Changing an antibody against ferrochelatase, step by step

The target is ferrochelatase from Bacillales: MRGIVLLNPNYKIGDLHTNESFAIQKIVTDKYMEEKNISPVILNPYQIHLYYTIPHELLFNLQNRKTDQIDCLVLHSPETIERFIYIYPEKWLELCGYFKEIISVATQTPVRKYEAN

The starting antibody Fv, numbered sequentially along each chain, is: VH: QVQLQQSGPRLVRPSQTLSLTCAISGDSVSSKYSIWSWIRQSPSRGLEWLGRTALLLLINNDYAVSVKSRITVNPDTSRNQFTLQLNSVTPEDTALYYCARANVKGEGSGYVFEYWGQGTLVTVSS VL: QSALTQPASVSGSPGQSITISCTGTSSNVEYFDYVSWYQQHPDKAPKVLLYEVSKRPSGVSSRFSGSKSGNTASLTISGLQAEDQADYHCSSPAGLRTLVFGGGTKLTVL

Here is the predicted structure of the unmutated complex.
């Protein structure tokens, strides 16, 4: 199972500062990736991190690669991507098309899976 | 091609729930590209956007702050329609109510209301 | 009080050009390029004239044009005609989760 993790360093979980929020996003998504045995996909050979933080960059890299559809996009929660969804809804639709499912790992509710297609 | 047909009562008493229905033809209420909204109009406030169905993969509907505690918008796939419920109405809720459809695919990106219902004038009065 | 400010009324003669303003803030009109304009004749639902500031849907006359500068969007109607007599409304997202309309402008063609 192959996946991409997308984190938002500018998102605030509750009243936390952004750096604390980012650390929590990373811990929760890393734990999900490990528990479900999901192998991270790396689209840029010079990538320093095993995750993305810029949706436009992720979409650009996906557009420039000839790859099979990736099994999942892993998010902490839908709110971490909501700015991109509301401002660029067509780009969000295109981004979703590269994945078999979109996974929201952590909320006040159980883990949810969203079908991208 | 898309058509929206509204129905519901024209008179509602204060403190009751205002309930309106918007029946859809030429599209599906469950289409991932379509966003279904309620908008009202009065002489004192003009057009006022009330809320919309959740945008793509988001779980929660978006509602205007002024009504957020009282409003629910519900899609009904089996009847291909969506409803407005506005609880605890007052005379301030007297208005002409419209349902409307926006499309996230192509032009407008979900922020233009291409199709409107015929309007339902609702009076909230004793 | 509407979140976007429009003049209450505007008038013009047939053949003239008129402009209707829609003034918001840095959190709506200035920030988003999703400003739309609607025409509403008496007893009818609004009809979209422009979206994304200046784009026209199919079937809308090129006499309708739009622009934005800072926190003010503008609708210009050139070659004014009698059927242009109507109410005109602007809209914009306001923050991510909400959408707001202007107070509306009544256009009279004299």
């Amino acid at each position: 199972m192959r996946g991409i993790v997308l984190l938002n360093p500018n998102y605030k979980i509750g009243d936390l500062h952004t750096n604390e929020s980012f650390a929590i996003q990373k811990i929760v998504t890393d734990k999900y990736m490990e528990e479900k045995n999901i192998s991270p996909v790396i689209l840029n050979p010079y990538q320093i991190h095993l995750y993305y933080t810029i949706p436009h960059e992720l979409l650009f890299n996906l557009q420039n690669r000839k790859t099979d559809q990736i099994d999942c996009l892993v998010l902490h929660s839908p709110e971490t991507i909501e700015r991109f969804i509301y401002i660029y809804p067509e780009k969000w639709l295109e981004l979703c098309g590269y994945f078999k499912e979109i996974i929201s790992v952590a909320t006040q509710t159980p883990v949810r899976k969203y079908e991208a297609n | 091609q898309v058509q929206l047909q509204q129905s519901g009562p024209r008179l509602v008493r204060p403190s009751q729930t205002l309930s309106l229905t918007c029946a859809i033809s030429g599209d599906s209420v469950s289409s991932k590209y379509s966003i279904w909204s309620w908008i009202r109009q009065s002489p004192s406030r003009g057009l006022e956007w009330l809320g919309r169905t959740a945008l793509l993969l988001l779980i929660n509907n978006d509602y205007a702050v002024s009504v957020k505690s009282r409003i629910t918008v519900n899609p009904d796939t089996s009847r291909n329609q969506f409803t407005l419920q506005l609880n605890s109405v007052t005379p301030e809720d007297t208005a002409l109510y419209y349902c409307a459809r926006a499309n996230v695919k192509g032009e407008g990106s979900g922020y233009v209301f291409e199709y409107w219902g015929q309007g339902t004038l609702v009076t909230v009065s004793s | 009080q509407s979140a976007l400010t429009q003049p209450a009324s505007v008038s013009g003669s047939p053949g003239q050009s008129i402009t209707i303003s829609c003034t918001g803030t840095s959190s709506n009109v200035e920030y988003f390029d999703y400003v739309s304009w609607y025409q509403q004749h008496p007893d009818k639902a609004p009809k979209v004239l422009l979206y994304e500031v200046s784009k026209r849907p199919s079937g809308v006359s090129s006499r309708f044009s739009g622009s934005k500068s800072g926190n003010t969007a503008s609708l210009t109607i050139s070659g004014l005609q009698a059927e242009d007599q109507a109410d005109y409304h602007c809209s914009s997202p306001a923050g991510l989760r909400t959408l707001v309309f202007g107070g509306g402008t009544k256009l009279t063609v004299l």

All the structures and outcomes described here are computed predictions, and none has been measured in an experiment.

1. What does light Y34F, in CDR-L1, do to the starting design? Result: The change is computed to be favorable. The tyrosine rests on target I87 and hydrogen bonds to its backbone. Phenylalanine keeps the packing without the bond, which suggests the hydroxyl is dispensable, and heavy K32 gains contact with target L93. This design becomes the parent, the best so far, on which new changes are made and judged.

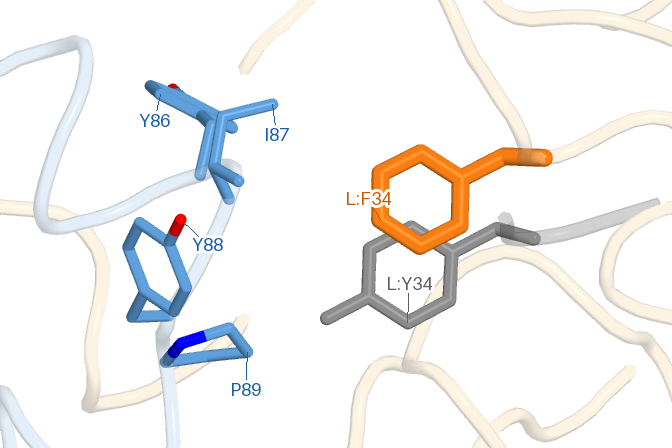
Light Y34F near target Y86, I87, Y88 and P89, with the old side chain gray, the new one orange and the target's residues blue. In every panel, a dashed line is a polar contact in that particular model; the description keeps to bonds found in a majority of the models.

2. How does light R97I fare in CDR-L3? Result: It is expected to hurt badly. The arginine forms a salt bridge with target E82 and lies against target Y86. With isoleucine, the antibody cannot be placed reliably on the target, plausibly because a short, uncharged side chain cannot replace that charge pairing. The parent stays.

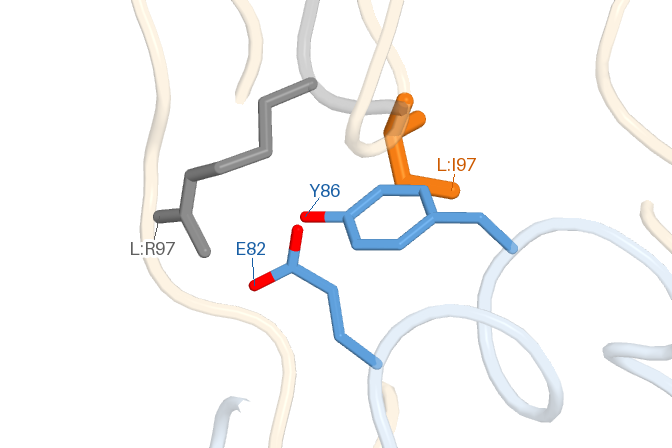
Light R97I laid onto the parent's pose, with target E82 and Y86.

3. What comes of adding a hydroxyl in CDR-L1 with light F32Y? Result: The step is computed to be about neutral, and the parent is kept. Either ring sits against target I87, so the hydroxyl appears to add nothing useful.

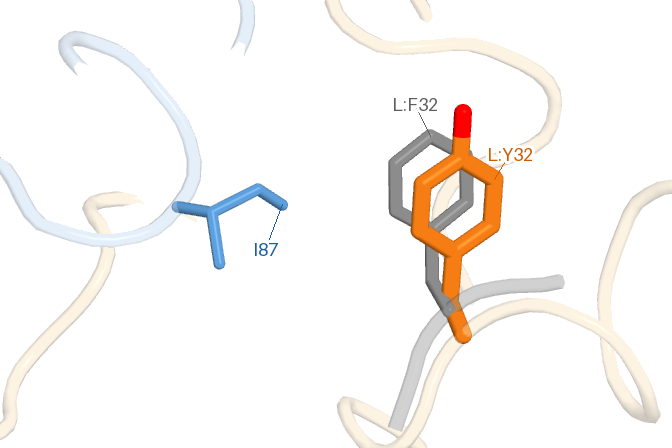
Light F32Y beside target I87.

4. What happens when light L96S puts a small polar residue in CDR-L3? Result: This is computed to be strongly unfavorable and is dropped. The leucine nestles among target E82, R83, Y86 and I87 along a helix, whereas the serine variant has no dependable docked arrangement. Serine probably lacks the nonpolar bulk to cover that surface.

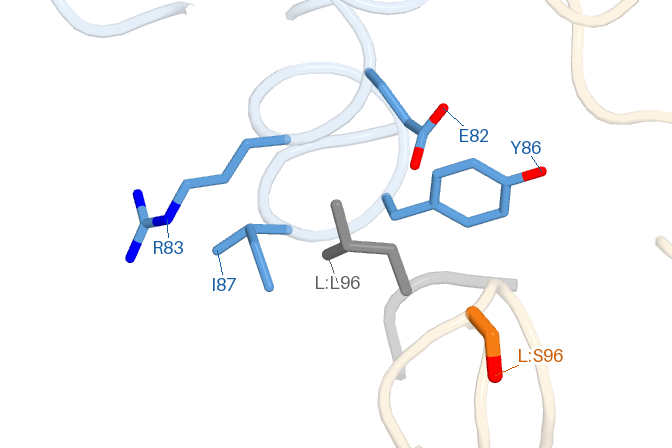
Light L96S laid onto the parent's pose, with target E82, R83, Y86 and I87.

5. How does an aromatic side chain fare in light R97W? Result: The swap is expected to hurt severely, so arginine stays. No trustworthy complex is predicted. Tryptophan could in principle lie against target Y86, as arginine does, but it cannot form the salt bridge to target E82. Size seems a poor substitute for charge here.

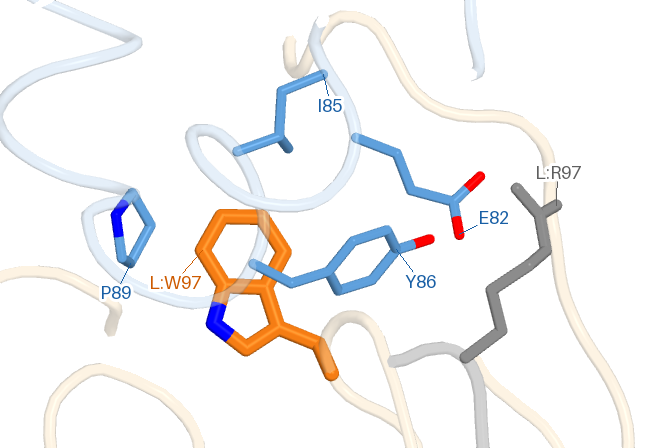
Light R97W overlaid on the parent's pose, with target E82, I85, Y86 and P89.

6. In CDR-H3, what is the effect of heavy Y111M? Result: It is computed to be unfavorable and is not kept. In the parent, the tyrosine only grazes target Y86, and the flexible methionine does the same, while heavy S109 picks up contact with target P89. These contacts do not explain the decline.

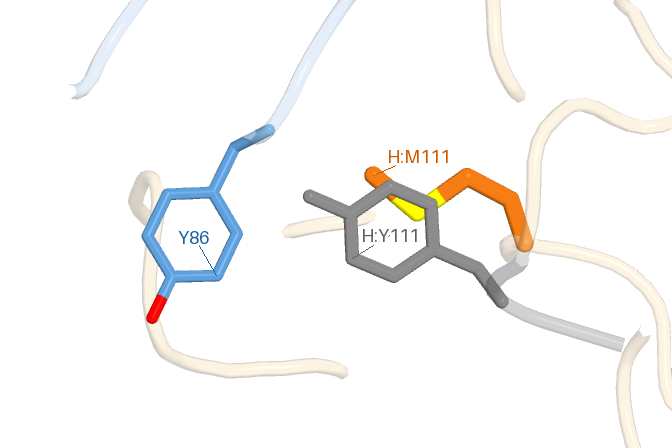
Heavy Y111M beside target Y86.

7. What if heavy Y111F keeps the ring and removes just the hydroxyl? Result: This too is expected to hurt, and the parent stands. Tyrosine's faint touch on target Y86 gives way to no lasting target contact. The hydroxyl may help position the ring, since it bonds to the backbone of target Y86 in the starting design, although that bond is not evident in the parent.

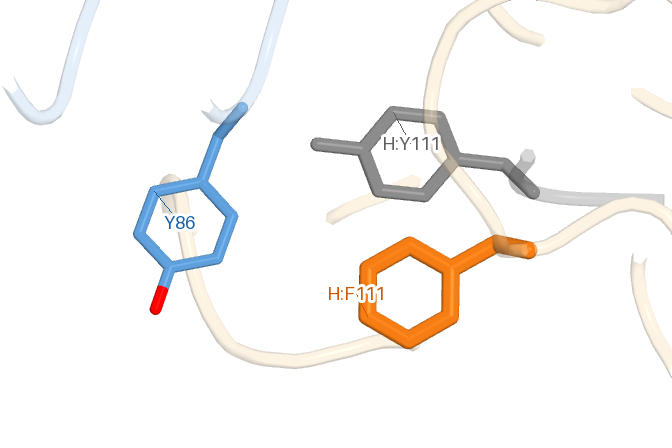
Heavy Y111F with target Y86.

8. What do heavy L55E, in CDR-H2, and light L96Q do together? Result: The pair is computed to be highly unfavorable, and neither is kept. In the parent, heavy L55 has no persistent target contact, while light L96 covers target E82, R83, Y86 and I87. The variant cannot be docked with any certainty. Losing the light chain leucine is a likely cause, given step 4, but the new heavy chain charge may also contribute.

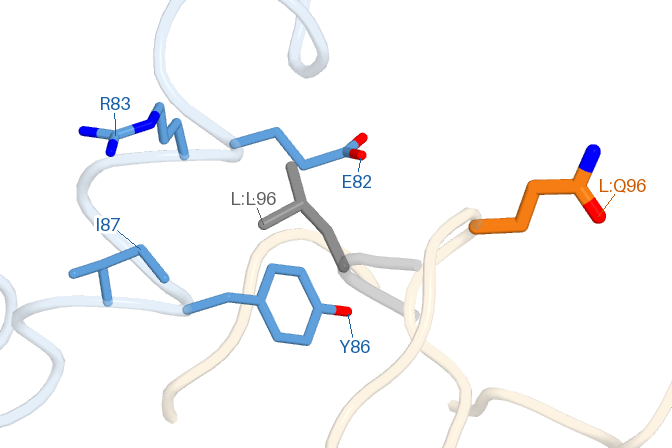
Light L96Q overlaid on the parent's pose, with target E82, R83, Y86 and I87.

9. What follows from introducing tryptophans with heavy L57W and light F32W? Result: Together they are expected to hurt, so the parent remains. Heavy W57 retains the leucine's backbone hydrogen bond to target R112 and adds packing against target I85 and Y86. The ring at light 32 trades target I87 for Y86, and heavy N60 gains a hydrogen bond to target R112. The added contacts do not account for the setback, and neither change can be blamed alone.

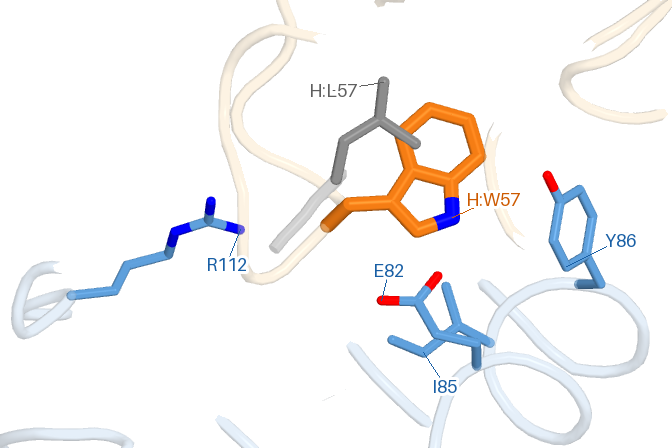
Heavy L57W with target E82, I85, Y86 and R112.

10. How does the design respond to heavy I59F in CDR-H2? Result: It is expected to make little difference and is not carried forward. The isoleucine has no stable contact with the target, while phenylalanine reaches target P78, E82, I85 and Y86. Light R97 also gains a salt bridge to target E79. The interface looks fuller, and the contacts leave it unclear why no benefit follows.

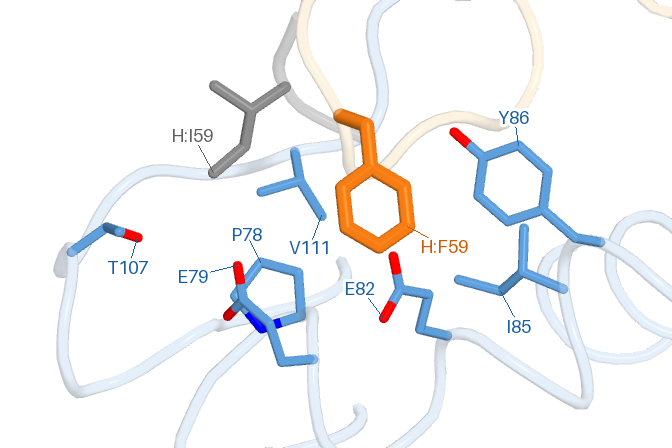
Heavy I59F among target P78, E79, E82, I85, Y86, T107 and V111.

11. What does a short, branched side chain do in heavy Y111V? Result: Valine is computed to be unfavorable, and tyrosine stays. The glancing contact with target Y86 disappears. With methionine and phenylalanine also falling short, tyrosine may have a role that its slight contact does not reveal, perhaps in supporting the shape of CDR-H3.

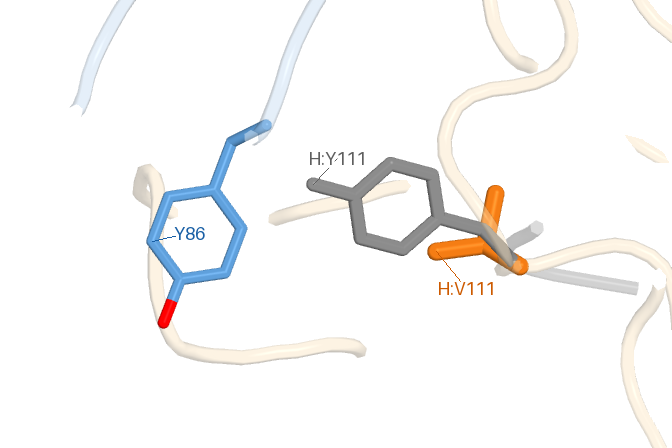
Heavy Y111V and target Y86.

12. What happens when light R97E reverses the charge? Result: The reversal is expected to hurt greatly and is discarded. Where arginine pairs with target E82 and leans on target Y86, glutamate yields no reliable placement. Repulsion from target E82 is possible, but uncharged replacements also fare badly, so the shared problem is probably the loss of arginine's long, positive side chain.

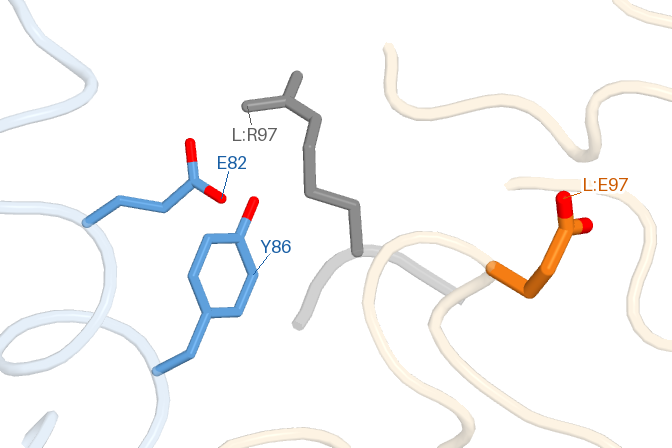
Light R97E laid onto the parent's pose, with target E82 and Y86.

13. What does one extra carbon do in heavy V104L, in CDR-H3? Result: It is computed to be unfavorable, leaving the parent in place. Both side chains meet target P89, but with leucine the antibody shifts on the target, and heavy L56 loses its backbone hydrogen bond to target W92. The longer side chain may nudge the rest of the interface out of position.

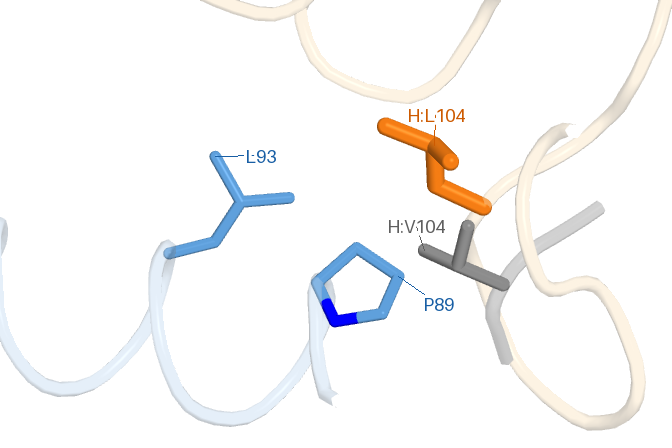
Heavy V104L with target P89 and L93.

14. How do the larger residues of heavy L56Y and heavy Y111W fare as a pair? Result: They are expected to hurt and are set aside. Heavy L56 has a backbone hydrogen bond to target W92 and rests on target L93, whereas tyrosine merely brushes target L93, R112 and Y114. Heavy W111 loses the faint contact with target Y86, although heavy I59 now meets target E82 and Y86. Either change could be responsible.

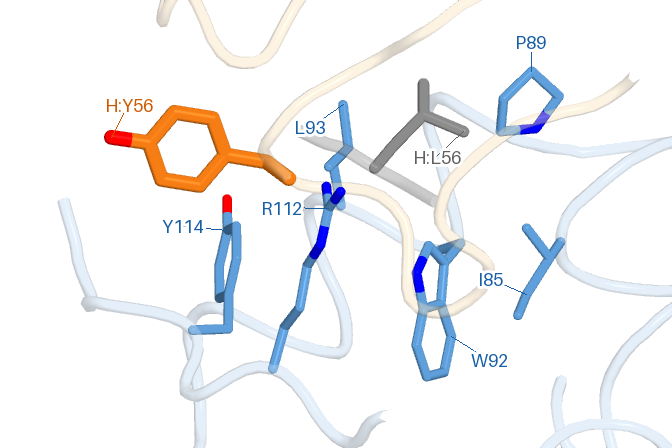
Heavy L56Y with target I85, P89, W92, L93, R112 and Y114.

15. What is the effect of heavy L57F, in CDR-H2, on its own? Result: The change is expected to help, and it joins light Y34F in the new parent. The backbone hydrogen bond to target R112 persists, and the ring adds packing against target Y86. That aromatic contact may supply the gain. Tryptophan also reaches target Y86 in step 9, where its greater bulk or the accompanying light chain change may outweigh the benefit.

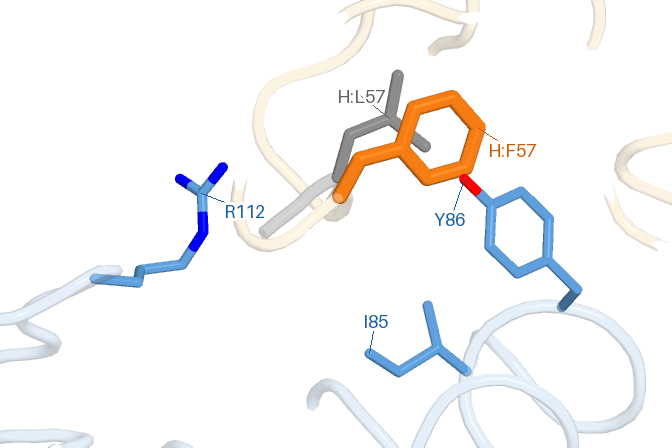
Heavy L57F with target I85, Y86 and R112.

16. What does an acidic residue do in light L96E? Result: It is computed to be very unfavorable, so leucine is retained. Leucine's fit against target E82, R83, Y86 and I87 gives way to a complex too uncertain to interpret. Although target R83 offers a possible charge partner, glutamate fares like serine and the pair containing glutamine. This patch seems to call for a nonpolar side chain.

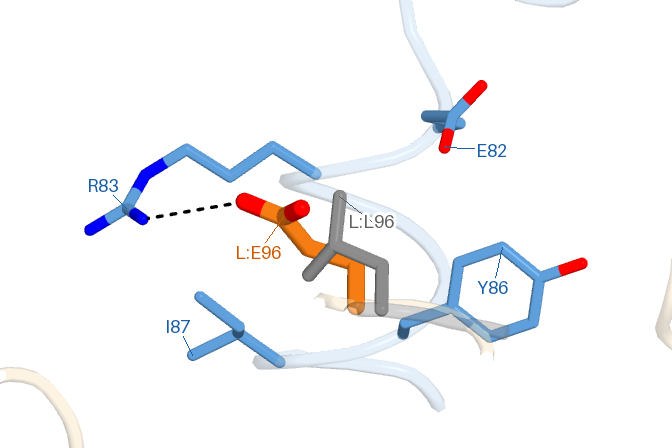
Light L96E with target E82, R83, Y86 and I87.

17. What comes of combining heavy A54H, in CDR-H2, with light F32M? Result: The combination is computed to be favorable, and both changes are kept. Heavy A54 only skims target R112, while histidine lies against target Y86 and hydrogen bonds to it. Light M32 gives up the phenylalanine's contact with target I87. Contacts also move along CDR-H2: heavy L56 gains target I85 and Y86, heavy F57 leaves target Y86 and gains target L75, and heavy L55 and F57 lose their backbone hydrogen bonds to target R112. Histidine's polar ring plausibly suits a tyrosine partner, but neither change is tested alone, so the credit cannot be assigned.

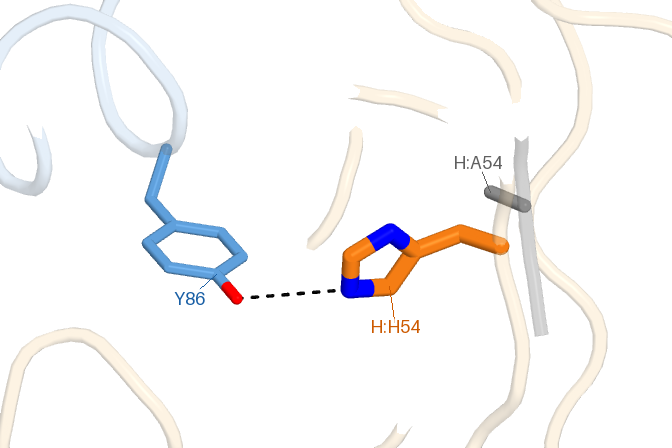
Heavy A54H beside target Y86.

The best design overall carries heavy A54H and L57F with light F32M and Y34F. It is computed to be far more favorable than the start, and its interface is predicted with confidence.

Its sequence is: VH: QVQLQQSGPRLVRPSQTLSLTCAISGDSVSSKYSIWSWIRQSPSRGLEWLGRTHLLFLINNDYAVSVKSRITVNPDTSRNQFTLQLNSVTPEDTALYYCARANVKGEGSGYVFEYWGQGTLVTVSS VL: QSALTQPASVSGSPGQSITISCTGTSSNVEYMDFVSWYQQHPDKAPKVLLYEVSKRPSGVSSRFSGSKSGNTASLTISGLQAEDQADYHCSSPAGLRTLVFGGGTKLTVL

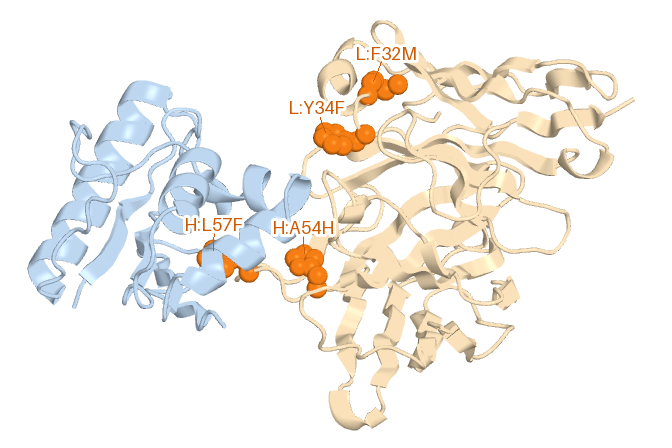
The whole final complex, with the target pale blue, the antibody pale orange and the side chains that differ from the start as orange spheres.

The predictions favor a binder that surrounds the target helix running from P78 to I87, especially Y86. In the final design, heavy R52, H54 and Y111 and light R97 pack around that tyrosine, while heavy H54 and D62 hydrogen bond to it. The clearest preferences lie in CDR-L3: arginine at light 97 to pair with target E82, and a nonpolar leucine at light 96 against target E82, R83 and I87. At light 34, a plain phenyl ring is preferred to tyrosine beside target I87.

On the heavy chain, the predictions favor a largely hydrophobic CDR-H2. Heavy F57 sits among target L75, P78, I81, I85, W92, I102 and Y114, while heavy L56 covers target I85, Y86, P89 and L93 and makes a backbone hydrogen bond to target W92. In CDR-H3, they favor a compact valine at heavy 104 against target P89, and tyrosine at heavy 111.

They weigh against polar or acidic residues at light 96, losing the positive charge at light 97, lengthening heavy 104 and replacing heavy Y111. Nor do they reliably reward extra contact, since a larger aromatic side chain can touch more of this target without improving the design.